Biochemist: The target is a helix-turn-helix domain protein from Phycisphaerae.

Target sequence: MNQVLTEVEYVNAPVLALRPREAAKALGLGERKLWELTNRGIIPHIKLDKCVLYPVDALRAWLVHHASGGERQ

Starting antibody Fv, numbered sequentially along each chain: VH: EVQLVESGGGLVQPGGSLRLSCAASGLTISDKWMSWVRQAPGKGLEWVSVFTDDDDTANADSVKGRFTISRDNSKNTLYLQMNSLRAEDTAVYYCARVQFFKMFSVWGQGTTVTVSS VL: DIQMTQSPSSLSASVGDRVTITCRASQSIGIAVNWYQQKPGKAPKLLIYAAKFLHSGVPSRFSGSGSGTDFTLTISSLQPEDFAIYYCQESRPGSGVWTFGPGTKVDIK

Structural biologist: All the structures here are modeled, so every effect on binding is a prediction rather than a measurement.

Biochemist: What happens in the first step, with heavy-chain W33I and light-chain A32G?

Structural biologist: The pair outperforms the starting design in silico by a wide margin and becomes the current lead. In CDR-H1, the tryptophan rests against target Q73, whereas the smaller isoleucine brushes target R40 and I42. Light-chain residue 32 grazes target H65 either way. Heavy-chain D53 gains packing against target R40, while heavy-chain F100 loses it against target I42. Less bulk may let the loops settle differently, but neither mutation can take sole credit.

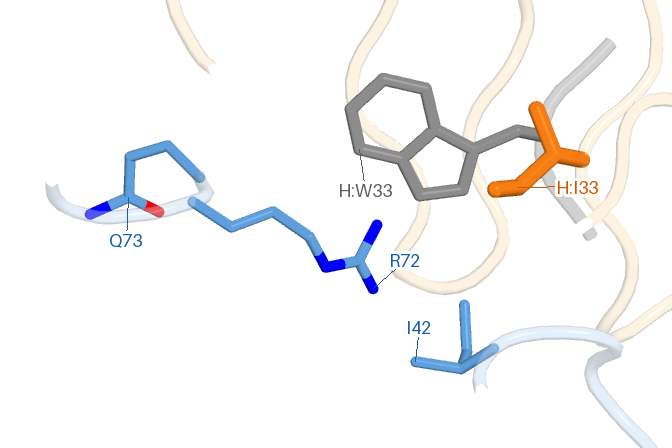
Heavy-chain W33I is shown with the old side chain gray, the new one orange, and target I42, R72 and Q73 blue. The close-ups each come from a single predicted structure, whose polar contacts are dashed; the text follows the consensus of the predictions, so the two can differ.

Biochemist: What about heavy-chain D31E with F100L?

Structural biologist: That is predicted to be very harmful. In the current lead, D31 lies against target R40, while F100 in CDR-H3 makes a backbone hydrogen bond with target G41 and covers target I43, P44 and H45. The variant cannot be placed reliably, so its contacts are unknown. Leucine may cover that stretch less well than a flat ring.

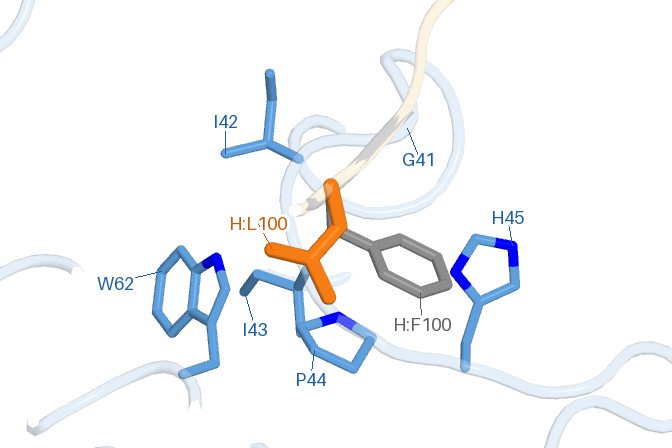
Heavy-chain F100L is overlaid on the earlier pose beside target G41 through H45.

Biochemist: And heavy-chain D31N and Q99E, together with light-chain G32A and G96Y?

Structural biologist: The set is predicted to be harmless but no improvement, so it is not kept. Heavy-chain N31 still meets target R40, and heavy-chain E99 and light-chain A32 retain their predecessors' faint contacts. Light-chain Y96 just reaches target R72, while light-chain S91 loses its backbone hydrogen bond to target H65. Small gains and losses might cancel.

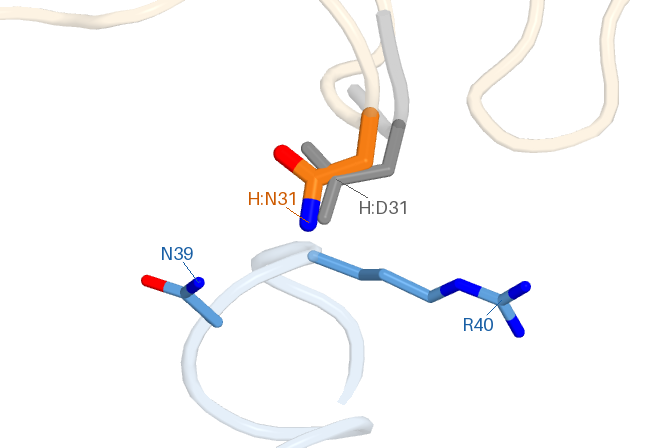
Heavy-chain D31N appears with target N39 and R40.

Biochemist: What does light-chain G96W do alone?

Structural biologist: It is predicted to be helpful and is carried forward. The glycine in CDR-L3 has no consistent contact, but tryptophan lies against target R72. A broad aromatic ring suits arginine's flat, positively charged end, which plausibly outweighs the packing lost between heavy-chain D53 and target R40.

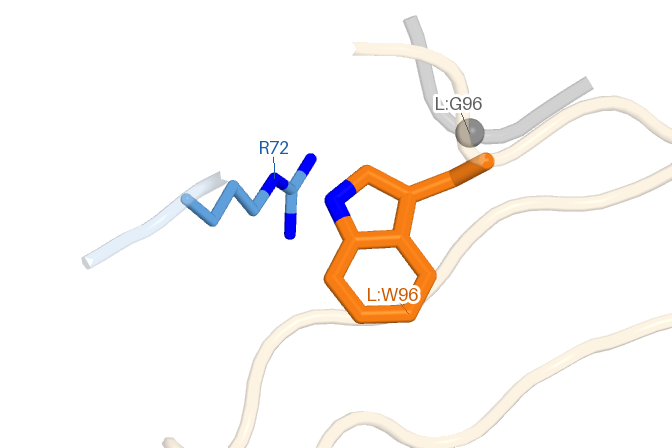
Light-chain G96W is drawn with target R72.

Biochemist: How about heavy-chain T52L, D56Y and F101G, plus light-chain W96Q?

Structural biologist: This variant badly underperforms the current lead in silico, and its binding position is uncertain. It replaces three neighbors of target R72: the glancing T52, the salt-bridging D56 and the aromatic W96. It also strips away the F101 ring that sits against target A61, W62 and H65. Any of those losses could matter.

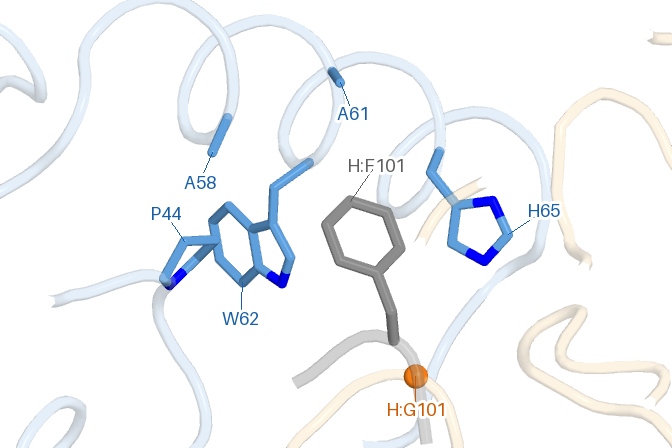
Heavy-chain F101G is overlaid on the earlier pose near target A61, W62 and H65.

Biochemist: What comes of heavy-chain D53Y and light-chain G32N?

Structural biologist: Together they are predicted to be strongly harmful. In CDR-H2, tyrosine lies against target R40 and I42 but gives up aspartate's salt bridge to that arginine. Light-chain N32 gains a hydrogen bond to target H65 as light-chain S91 loses one. Light-chain P93 and W96 also pick up target G70 and E71, respectively. The added contacts apparently fail to repay the losses, perhaps chiefly the charge pair.

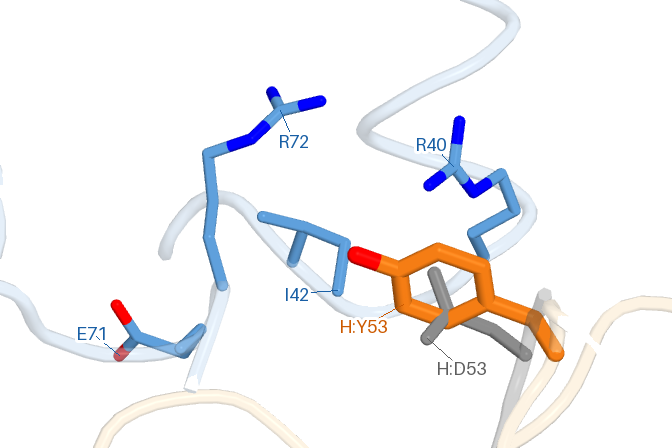
Heavy-chain D53Y is shown among target R40, I42, E71 and R72.

Biochemist: Suppose heavy-chain F100L is paired with light-chain G94T?

Structural biologist: In silico, that underperforms severely, with no dependable placement. Besides removing the ring over target I43, P44 and H45, it alters a CDR-L3 glycine whose backbone hydrogen-bonds to that of target G69. Threonine might disfavor the required loop shape. Two setbacks now involve F100L, though neither isolates it.

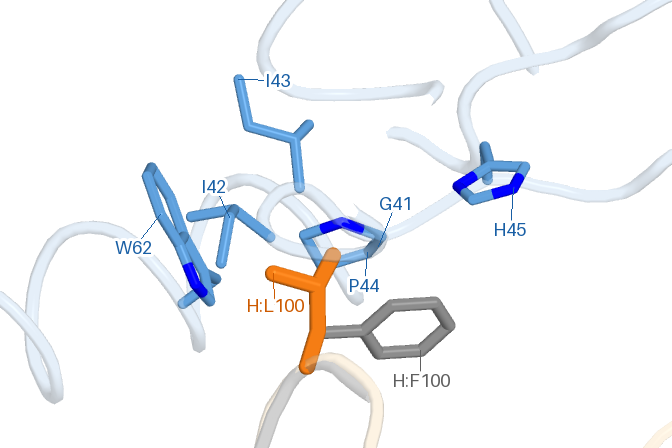
Heavy-chain F100L is superimposed on the earlier pose with target G41 through H45 and W62.

Biochemist: What about heavy-chain Q99M with light-chain K52R?

Structural biologist: This step is predicted to be helpful, and both mutations join the current lead. Methionine, like glutamine, only skims target G41 and H45. In CDR-L2, arginine just reaches target A61, whereas lysine has no lasting contact. Such faint contacts do not explain the gain.

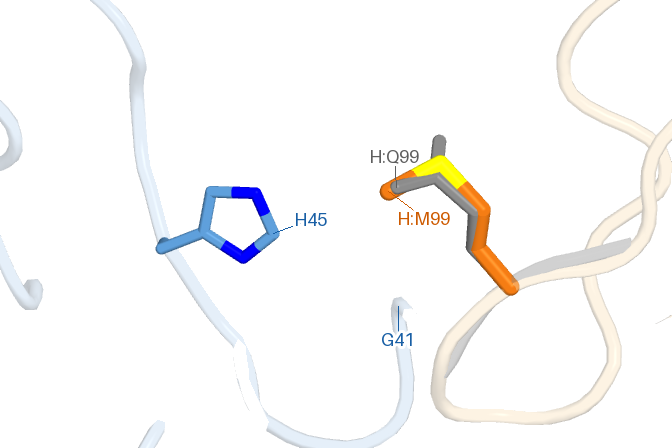
Heavy-chain Q99M appears beside target G41 and H45.

Biochemist: How do heavy-chain I33L and F101T fare?

Structural biologist: They underperform the current lead by a long way in silico, leaving the binding position unresolved. I33 only brushes target I42, but F101 lies along the target helix at A61, W62 and H65. Small, polar threonine probably cannot fill that space, although I33L may contribute too.

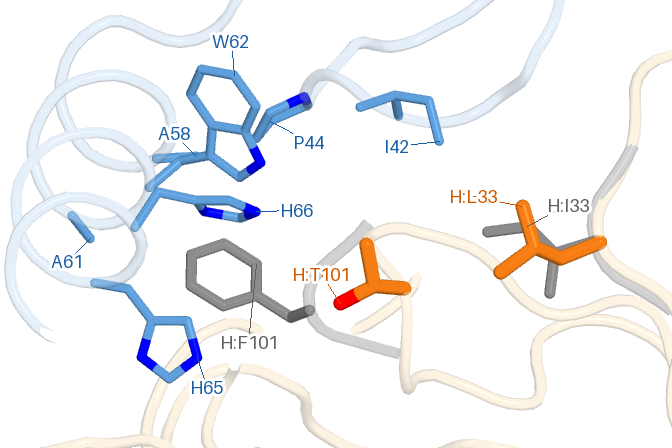
Heavy-chain F101T and I33L are overlaid on the earlier pose with target I42, A61, W62 and H65.

Biochemist: And heavy-chain I33A with F101D?

Structural biologist: These too are predicted to be very harmful, with no trustworthy model of the complex. Alanine shortens the side chain near target I42, and aspartate would put a charge against target A61 and W62. Burying a charge on a largely nonpolar surface is usually costly.

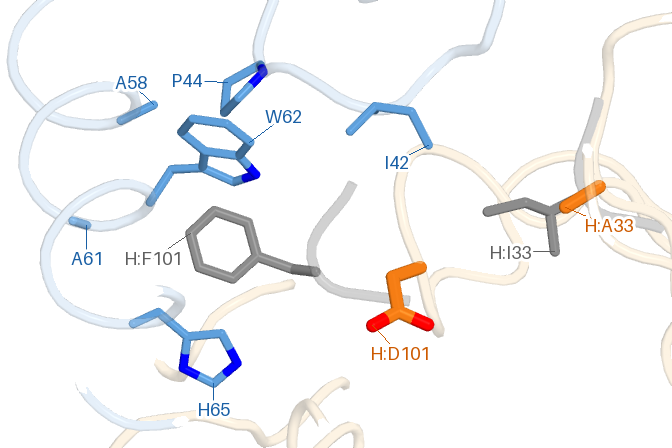
Heavy-chain F101D and I33A are superimposed on the earlier pose with target I42, A61, W62 and H65.

Biochemist: What does light-chain F53R do by itself?

Structural biologist: It underperforms drastically in silico. This CDR-L2 phenylalanine rests on target D57, A58 and A61, and the variant has no reliable placement. Arginine might seem a natural partner for the aspartate, but the two alanines likely favor a flat, nonpolar face.

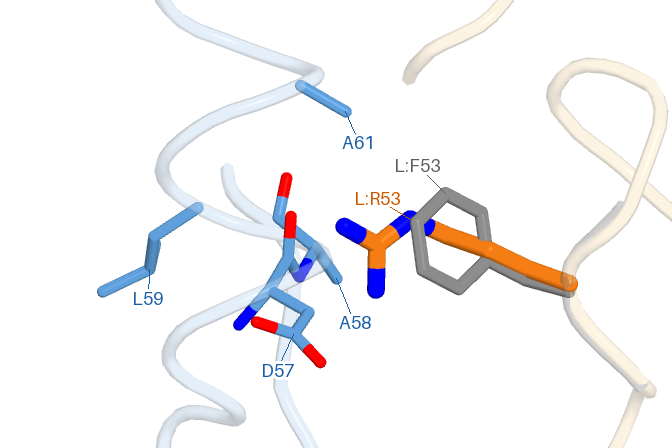
Light-chain F53R is overlaid on the earlier pose beside target D57, A58 and A61.

Biochemist: What follows from heavy-chain S30R, M34L, F100Y and K102G?

Structural biologist: The combination outperforms the current lead in silico, so all four are kept. Tyrosine preserves the backbone bond to target G41, lies across target I42, I43 and P44, and hydrogen-bonds to the backbone of target H45. The other three positions make no sustained contact before or after.

Elsewhere, heavy-chain D54 gains a salt bridge to target R40, heavy-chain M99 settles against target G41, and light-chain P93 meets target H66. Heavy-chain D31 loses its packing and light-chain S91 its hydrogen bond. A ring with an added hydroxyl is an attractive explanation, but its effect is not isolated.

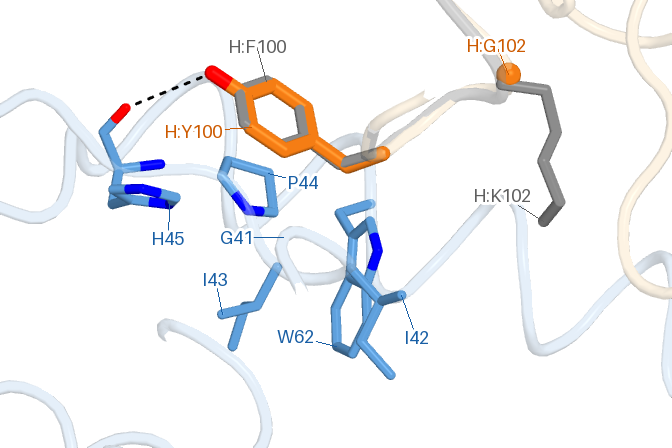
Heavy-chain F100Y and K102G are shown with target G41 through H45 and W62.

Biochemist: How about heavy-chain K32H and light-chain F53M?

Structural biologist: That pairing is predicted to be highly harmful. K32 in CDR-H1 hydrogen-bonds to target N39, including its backbone, and lies along target N39 and R40; histidine only grazes them. Methionine keeps target D57 and A58 but loses A61. Lysine's reach and phenylalanine's breadth may both matter.

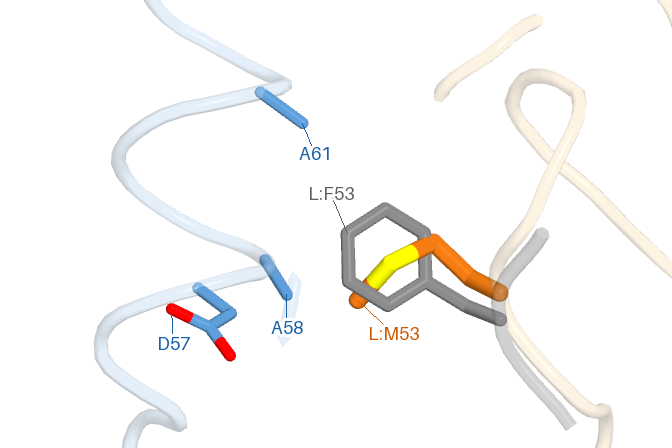
Light-chain F53M is drawn with target D57, A58 and A61.

Biochemist: What happens with heavy-chain I33L and light-chain I29N?

Structural biologist: The variant greatly underperforms in silico and cannot be positioned with confidence. The original isoleucines make only glancing contacts, with target I42 and H65 respectively, which leaves so large a drop unexplained. They might support the shapes of their loops.

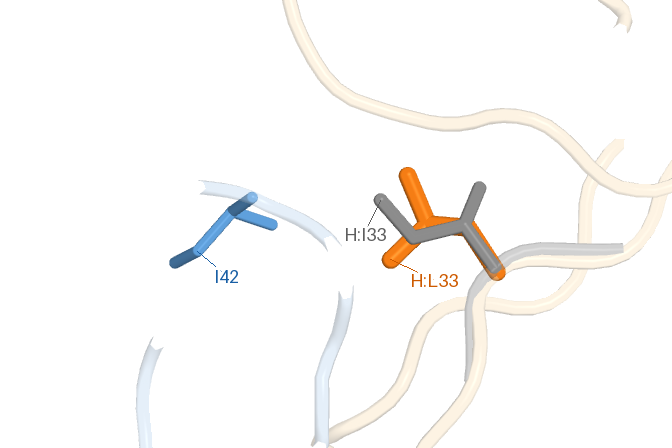
Heavy-chain I33L is overlaid on the earlier pose near target I42.

Biochemist: And heavy-chain D54Y alone?

Structural biologist: It is predicted to be harmless, about level with the current lead, which stays. Tyrosine trades the salt bridge with target R40 for packing against it, and heavy-chain D31 regains its contact there. Those gains seem to offset the lost charge pair.

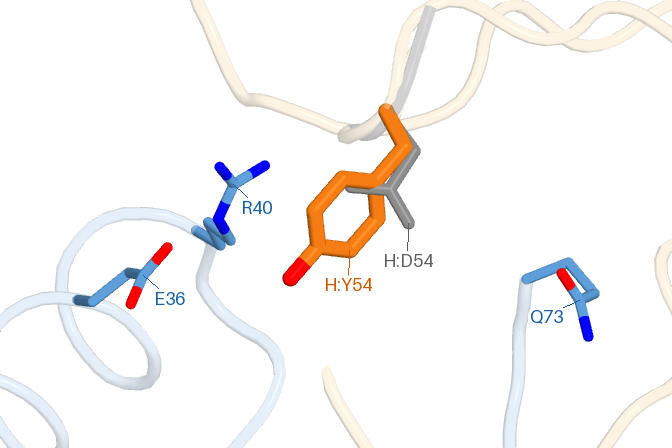
Heavy-chain D54Y appears with target E36, R40 and Q73.

Biochemist: What is the effect of light-chain F53A?

Structural biologist: This mutation is predicted to be severely harmful. Alanine holds none of the ring's contacts with target D57, A58 and A61, and heavy-chain M99 loses its packing against target G41. Being nonpolar is apparently insufficient without the size to reach the helix.

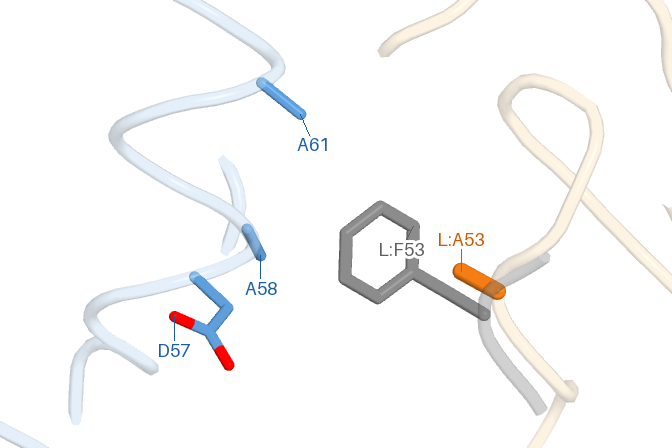
Light-chain F53A is shown beside target D57, A58 and A61.

Biochemist: What about heavy-chain K32L with light-chain P93H?

Structural biologist: In silico, they underperform by a wide margin. Histidine keeps proline's contacts with target H65, H66 and G69 and adds a hydrogen bond to that glycine's backbone. Leucine, however, loses lysine's hold on target N39 and R40. Although heavy-chain R97 now bonds to the target N39 backbone, target R40 also loses heavy-chain D53's packing and D54's salt bridge. The damage probably centers there.

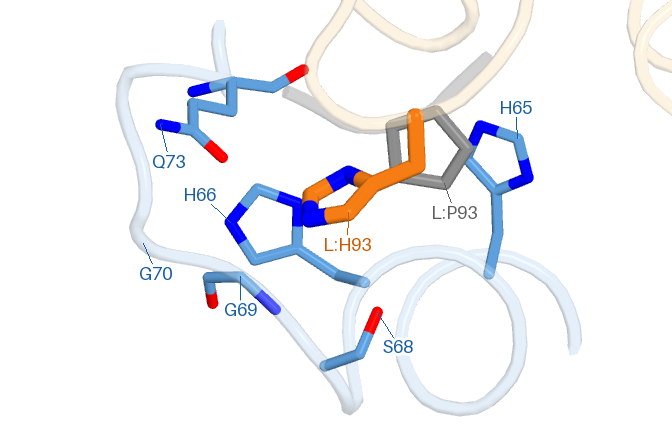
Light-chain P93H is drawn with target H65, H66 and G69.

Biochemist: And heavy-chain I33F and Y100K, with light-chain F53M and G94S?

Structural biologist: The set is predicted to be very harmful, and no reliable complex emerges. It removes the rings covering target I42 through P44 and target D57, A58 and A61. It also adds bulk at positions that skim target I42 and R72. The lost rings are plausible causes, but the effects cannot be separated.

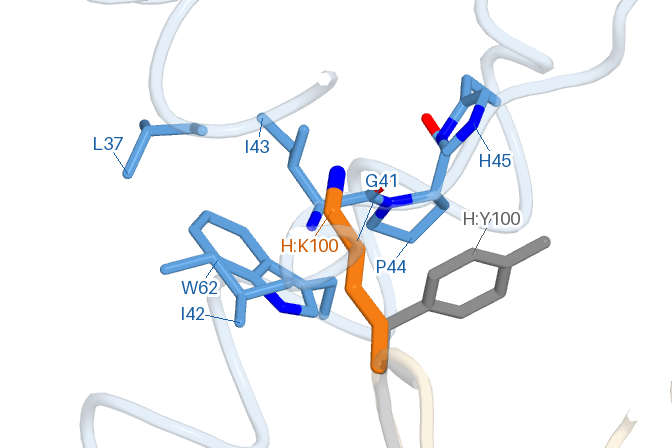
Heavy-chain Y100K is overlaid on the earlier pose with target G41 through H45 and W62.

Biochemist: Which design comes out best overall?

Structural biologist: The one carrying heavy-chain S30R, W33I, M34L, Q99M, F100Y and K102G with light-chain A32G, K52R and G96W. It far outperforms the start in silico, and its interface is modeled with confidence.

Its sequence is: VH: EVQLVESGGGLVQPGGSLRLSCAASGLTIRDKILSWVRQAPGKGLEWVSVFTDDDDTANADSVKGRFTISRDNSKNTLYLQMNSLRAEDTAVYYCARVMYFGMFSVWGQGTTVTVSS VL: DIQMTQSPSSLSASVGDRVTITCRASQSIGIGVNWYQQKPGKAPKLLIYAARFLHSGVPSRFSGSGSGTDFTLTISSLQPEDFAIYYCQESRPGSWVWTFGPGTKVDIK

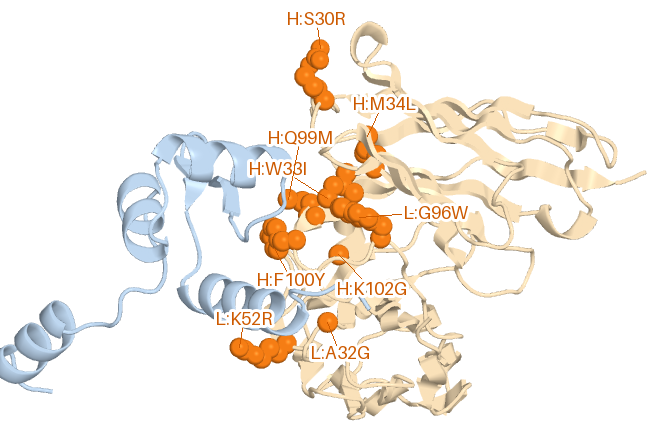
The whole final complex shows the target in pale blue and the binder in pale orange, with side chains that differ from the start as orange spheres.

Biochemist: So what does this target want from a binder?

Structural biologist: The predictions favor three aromatic anchors. Heavy-chain Y100 combines packing and hydrogen bonds along the target loop from G41 to H45. Heavy-chain F101 covers target A61, W62 and H65, and light-chain F53 covers target D57, A58 and A61. The case for F53 is cleanest, because single mutations isolate it.

Around target N39 and R40, they favor a long hydrogen-bond donor at heavy-chain 32 and an acidic side chain at heavy-chain 53, while heavy-chain 54 accepts aspartate or tyrosine. Heavy-chain M99 and light-chain I31 and P93 add nonpolar packing. Tryptophan is preferred to glycine at light-chain 96, though its contact with target R72 is not among the final design's main ones.

They argue against replacing the anchors with small, charged or nonaromatic side chains, and against giving up the polar contacts of heavy-chain K32 and D53, even when new contacts appear elsewhere.